Student: The target is a phage tail assembly protein from unclassified Oceanospirillaceae, or possibly one domain of it: MTDKAAQTTPAATLGDNNDRQTVTLDEPIIRGSHSIDEIQIRTPKAGELRGLSLSNLLQLDVDTLKVLLPRITAPAITELEVDNLAPADLVQLSTKVISFLVPAEKQESLIA

The starting design is a 79-residue minibinder: SVSPREILRAKMEILRELYRRGVQREEVERLLDELEDFMRDNDEDLDDEGESPASVRIKKFSRYIASQIESIIIAALNQ

Here is the predicted structure of the unmutated complex.
């Protein structure tokens, strides 16, 4: 019970945990009778970045994101859905991915 | 489609996060200044999706900034 409340509250309210964040889409993804308007995205592992161009990620390259986003999103979005993201949603998701790659230095001011 | 403005703004957010985390602050600050100056100086062309000389210059600058961020992130990950 406390684990669910703690996990839900910090992530949903602040939108930032060190290894995952919730993204609200400008244009929901339609799947039959349902729509997905929120996606959780997690930090890629270092091995998941091998074979992918960080330079292309930093240029918001859709082909690179089509490989990476299906593996690190919940619910997992498909390559076709990545192709059809609104531009603002692609930017938001890409920025979150890249921010996860920035090492968290041991900063007392943020955690204290 | 994603405009050059949105792409450069995303890179600015990444540089700000690197600065906040203390990763190579002097280099990050220099890149932030350079990026801010570039965006100010090219403001009218940042939403151009054509193949004008301004659009080419903006894409080249965007790739330059990406390569600098990449170097900083890779160095930090190898620490």

How does it sit on the target?

Tutor: It uses mainly its first and third helices. In helix 1, Ile14 and Leu18 meet target Ile98 and Val102, while Lys11 and Arg21 hydrogen-bond to the target's backbone. In helix 3, Ala66, Ile69, Glu70 and Ile73 cover target Leu54, Ser55 and Leu58, and Ala76 and Leu77 rest on target Pro103. All structures and outcomes here are computed, from comparisons of predicted interfaces, rather than measured.

Student: True or false: Ser1Ile with Ile73Tyr would favor binding.

Tutor: False; the pair is predicted to disfavor it. Ile73 lay against target Leu54, and Ser1 grazed target Pro87. Tyrosine may be too bulky there, but the mutant cannot be placed reliably. The starting design remains the current lead.

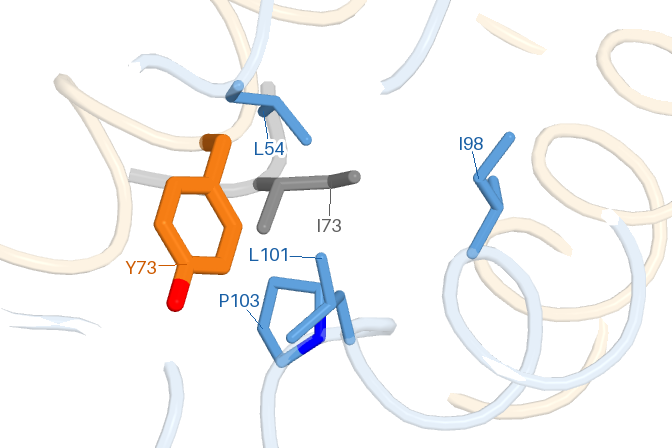
Ile73Tyr near target Leu54, Ile98, Leu101 and Pro103, with the old side chain gray, the new one orange and target residues blue. Dashes in these pictures mark polar contacts in a single prediction; the text follows the consensus of the predictions, so the two can differ.

Student: Would Ala66Leu with Glu70Asp mature affinity?

Tutor: No, predicted affinity erodes, and the binding geometry becomes uncertain. Leucine may crowd target Leu58, where alanine fitted, or the shorter aspartate may fail to reach target Leu54 and Ser55.

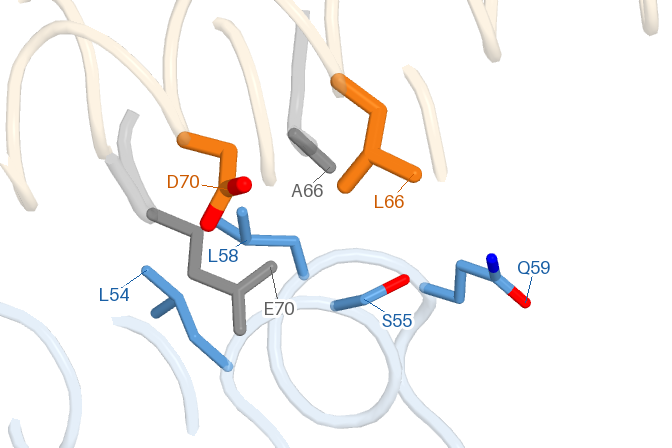
Ala66Leu and Glu70Asp beside target Leu54, Ser55, Leu58 and Gln59.

Student: Suppose Val2Pro, Leu32Glu and Asp37Ala were present. Would the binder be poorer?

Tutor: No, it is predicted to be better, and becomes the current lead. Loop residue 2 trades target Pro87 for Leu60 and Leu90, suitable partners for proline's nonpolar ring. The two helix 2 mutations make no lasting target contact, though they may contribute.

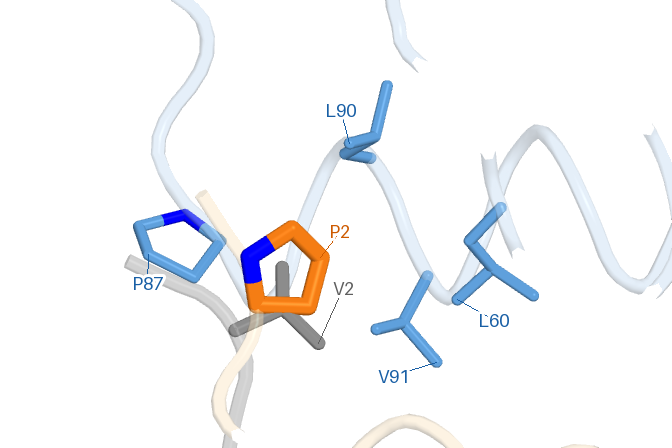
Val2Pro among target Leu60, Pro87, Leu90 and Val91.

Student: Is binding increased, decreased or unchanged by Glu51Asp with Arg63Gln?

Tutor: Decreased, in the prediction. Loop residue 51 stays off the interface, and residue 63 in helix 3 only brushes target Gln59 either way, so the contacts offer no explanation.

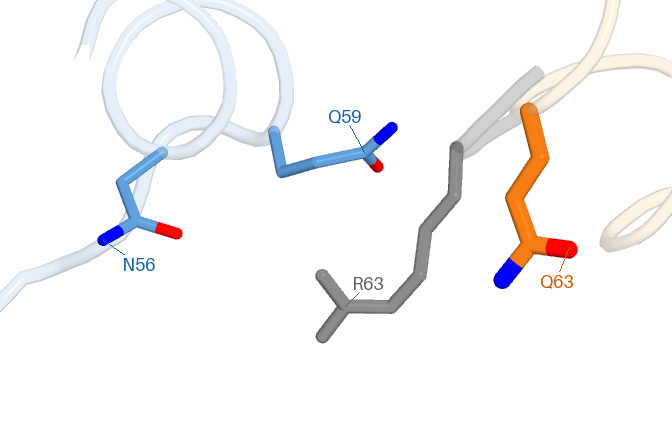
Arg63Gln near target Asn56 and Gln59.

Student: True or false: Ser1Leu, Pro2Leu, Glu13Phe and Glu70Trp would favor binding.

Tutor: False; they are predicted to disfavor it strongly, leaving no dependable placement. Tryptophan may not fit where Glu70 met target Leu54 and Ser55, but the other mutations could share the blame.

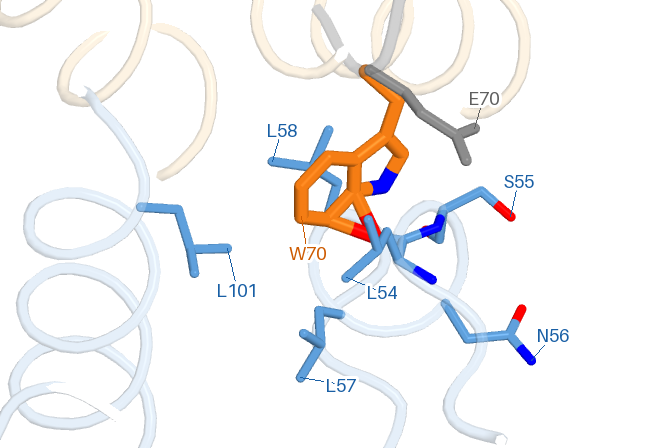
Glu70Trp near target Leu54, Ser55 and Leu58.

Student: Would Asp43Glu with Arg63Gln count as affinity-maturing?

Tutor: No, modelled affinity falls. Residue 43 in helix 2 has no stable target contact, and residue 63 loses its faint touch on target Gln59. Two losing steps share Arg63Gln, which casts suspicion on it without isolating it.

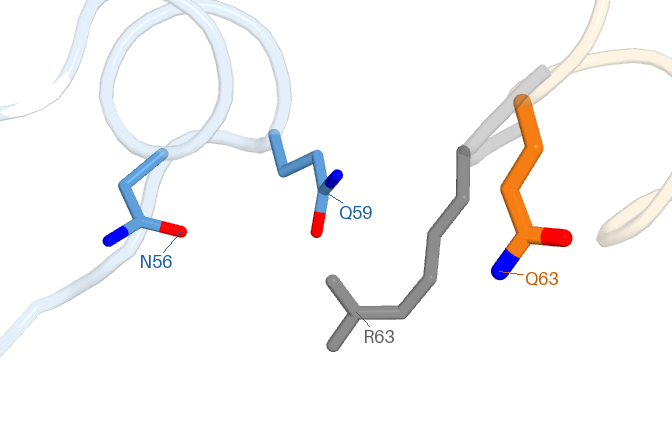
Arg63Gln alongside target Asn56 and Gln59.

Student: Suppose the binder carried Lys11Phe, Ser62Leu and Glu70Tyr. Would it be poorer?

Tutor: Yes, far poorer by prediction, with no trustworthy pose. Lys11 hydrogen-bonded to target Gln59 and the backbone of target Leu58, and Ser62 also bonded to that glutamine. Phenylalanine and leucine side chains cannot make those bonds, and position 70 again receives a large ring.

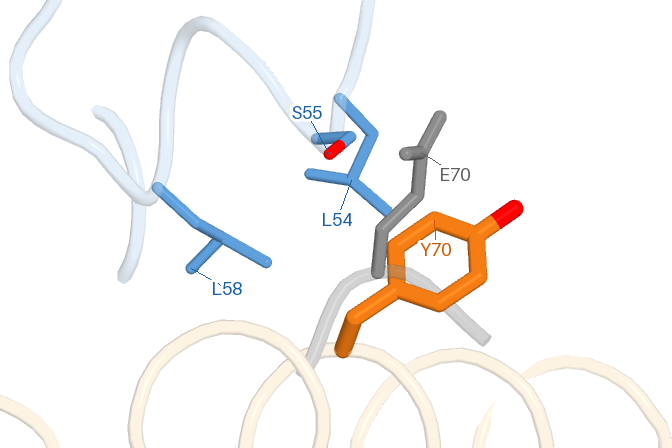
Glu70Tyr beside target Leu54, Ser55 and Leu58.

Student: How would you classify binding with Lys11Gln, Glu17Met, Glu29Asp and Ser67Lys?

Tutor: Greatly increased in the model, making this the current lead. Glu17 had no steady partner, whereas Met17 lies against target Ser99 and Val102, plausibly extending helix 1's nonpolar face. Gln11 keeps the backbone bond to target Leu58 but drops the bond to target Gln59. Lys67 grazes target Ser55, Asp29 stays away, and Ile7, Ile14 and Arg63 gain packing. No single mutation can take the credit.

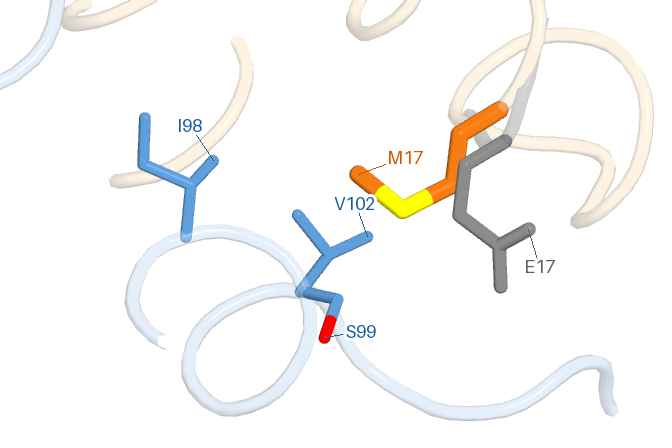
Glu17Met near target Ile98, Ser99 and Val102.

Student: True or false: Pro2Phe, Arg63Gly, Ala66Gln and Lys67Ser would favor binding.

Tutor: False; predicted binding drops sharply. Phe2 adds target Pro87 and Gln66 bonds to the backbone of target Ser55. However, Ile7 and residue 63 lose their packing, and Gln11 loses its bond to target Leu58. Glycine may also loosen helix 3.

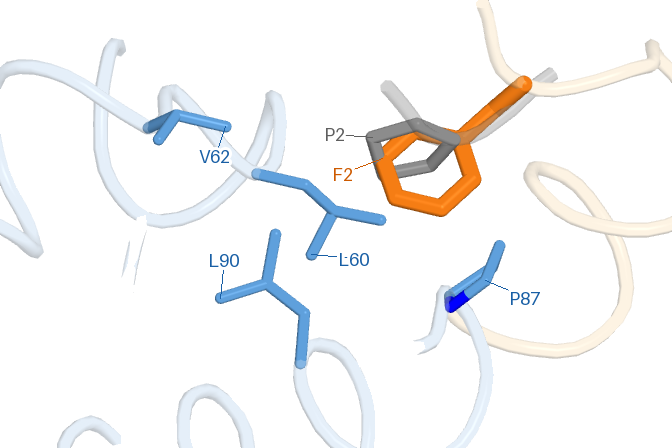
Pro2Phe among target Leu60, Val62, Pro87 and Leu90.

Student: Would Arg21Met, Arg25Lys, Glu70Phe and Leu77Phe mature affinity?

Tutor: No, computed affinity erodes badly, and the binder shifts. Met21 still touches target Val102 but cannot replace arginine's bonds to the backbone there and at target Ser99. Phe70 keeps target Leu54 but loses Ser55. Phe77 stays on target Pro103, and Lys25 is off the interface. The lost hydrogen bonds are a plausible cause.

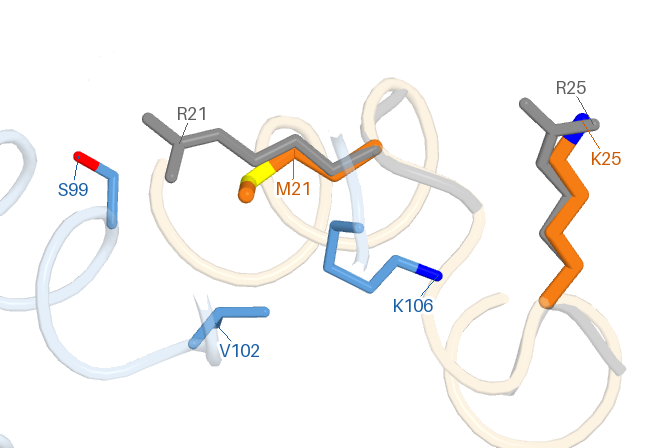
Arg21Met and Arg25Lys with target Ser99, Val102 and Lys106, the old binder laid onto the new pose.

Student: Suppose Glu6Gln and Val23Ile were present. Would binding be poorer?

Tutor: No, it is expected to improve, and this becomes the current lead. Val23 only skimmed target Val102, while the larger isoleucine settles on target Pro103, perhaps steadying that loop. Arg21 gains a backbone-to-backbone bond with target Lys106, and Pro2 reaches target Val91. Gln6 remains peripheral, though losing the charge could matter.

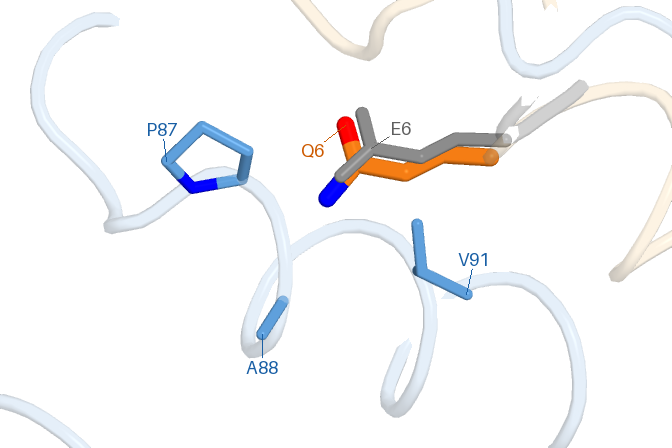
Glu6Gln near target Pro87, Ala88 and Val91.

Student: Classify the effect of Arg20Tyr with Leu77Glu.

Tutor: Predicted binding is essentially unchanged, so the current lead stays. Either residue at 20 only grazes target Glu105. Glu77 largely gives up leucine's packing on target Pro103, suggesting a tolerant position.

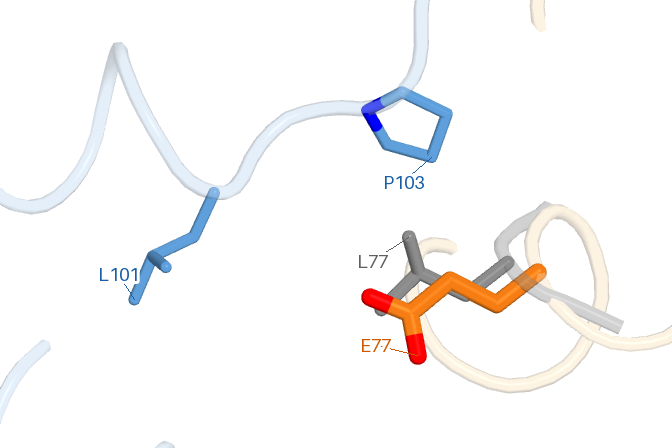
Leu77Glu beside target Leu101 and Pro103.

Student: True or false: Ser1Met with Glu70Tyr would favor binding.

Tutor: False; modelled binding is much weaker. Tyr70 keeps target Leu54 but loses the packing and backbone bond at target Ser55. Lys67 also leaves that serine, and Arg21 lets go of target Glu105 and Lys106. Ser1 had little contact to lose, so Tyr70 is the likelier cause.

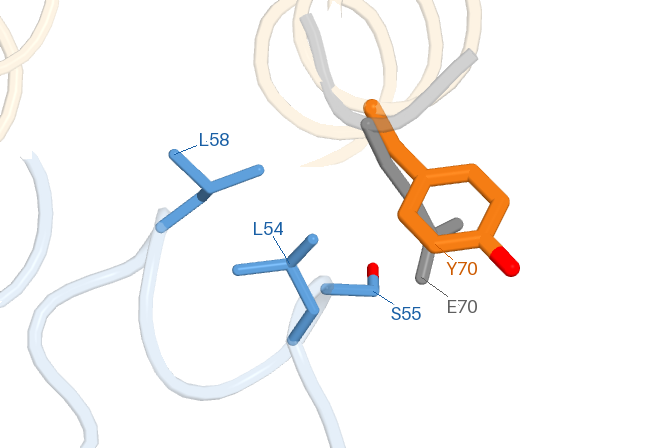
Glu70Tyr with target Leu54, Ser55 and Leu58.

Student: Would Gln6Phe, Ala66Gln and Lys67Gln mature affinity?

Tutor: No, predicted affinity declines. Phe6 covers target Pro87, Ala88 and Val91, and Gln66 bonds to the backbone of target Ser55. But residue 67 leaves that serine, and Ile7 leaves target Gln59 and Leu60. Ile7 also detached in the earlier Ala66Gln step, so extra bulk at 66 may push it away.

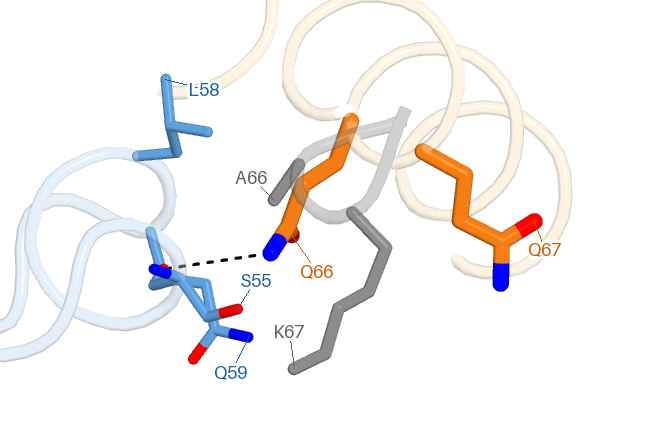
Ala66Gln and Lys67Gln near target Ser55, Leu58 and Gln59.

Student: Suppose Pro2Leu, Ile7Leu and Leu77Trp were present. Would the binder be poorer?

Tutor: No, it is predicted to be about as good, and the current lead stands. Leu2 adds target Pro87 and Trp77 bonds to the backbone of target Leu101, while Leu7 loses target Leu60 and Glu70 loses its backbone bond. Gains and losses may cancel.

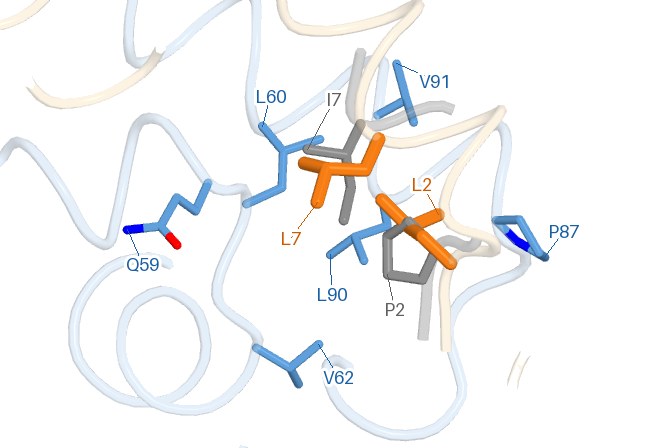
Pro2Leu and Ile7Leu near target Gln59, Leu60, Pro87 and Leu90.

Student: Do Met17Ile, Arg20Glu, Asp29Glu and Lys59Arg leave binding increased, decreased or unchanged?

Tutor: About unchanged by prediction, so they are not kept. Ile17 meets target Ser99 and Val102 as methionine did, suggesting that either nonpolar chain serves. The other positions make little or no contact.

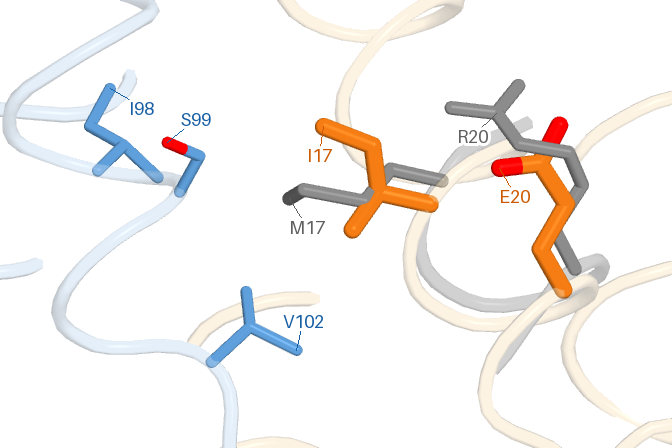
Met17Ile and Arg20Glu with target Ile98, Ser99 and Val102.

Student: True or false: Gln6Tyr with Glu70Gln would favor binding.

Tutor: False; predicted binding is hardly affected. Gln70 preserves the packing on target Leu54 and Ser55 and the bond to that serine's backbone, so shape and hydrogen bonding may matter more than charge. Tyr6 covers target Pro87, Ala88 and Val91, but Pro2, Ile23 and Lys67 lose some packing.

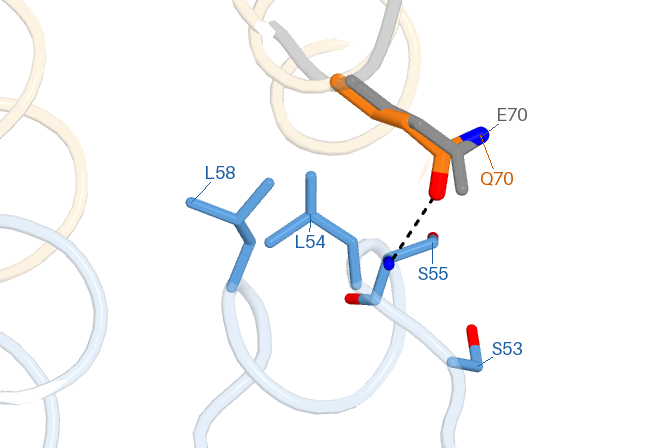
Glu70Gln beside target Ser53, Leu54, Ser55 and Leu58.

Student: Which design comes out best?

Tutor: The one carrying Val2Pro, Glu6Gln, Lys11Gln, Glu17Met, Val23Ile, Glu29Asp, Leu32Glu, Asp37Ala and Ser67Lys. Its interface is confidently modelled, and it is predicted to bind far better than the start. Its sequence is: SPSPRQILRAQMEILRMLYRRGIQREEVDRLEDELEAFMRDNDEDLDDEGESPASVRIKKFSRYIAKQIESIIIAALNQ

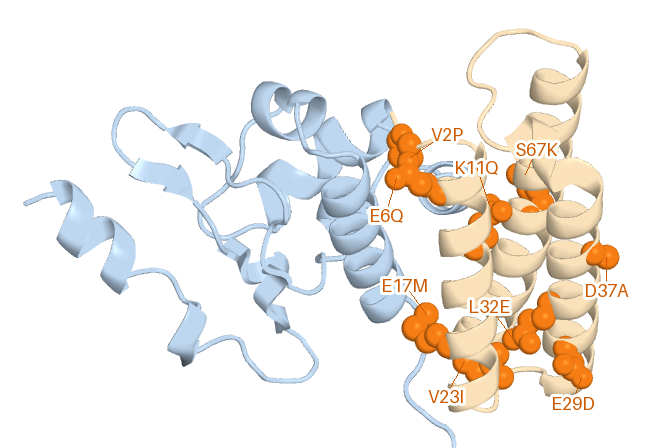
The final complex, with the target pale blue, the binder pale orange and side chains that differ from the start as orange spheres.

Student: What does this target want from a binder?

Tutor: The predictions favor a nonpolar strip with polar anchors. Pro2 and Ile7 cover target Leu60, and Ile14, Met17, Leu18 and Ile23 follow the target from Ile98 to Pro103. On helix 3, Ile69 and Ile73 meet target Leu58 and Leu54. The anchors bond to the target's backbone: glutamine at 11, arginine at 21, and glutamate or glutamine at 70.

They also favor keeping alanine at 66 and arginine at 63, and avoiding aromatic rings at 70, although these lessons come from combined mutations. Larger side chains at 2, 6 or 77 can add contacts, but bring no predicted gain in combinations that give up existing ones.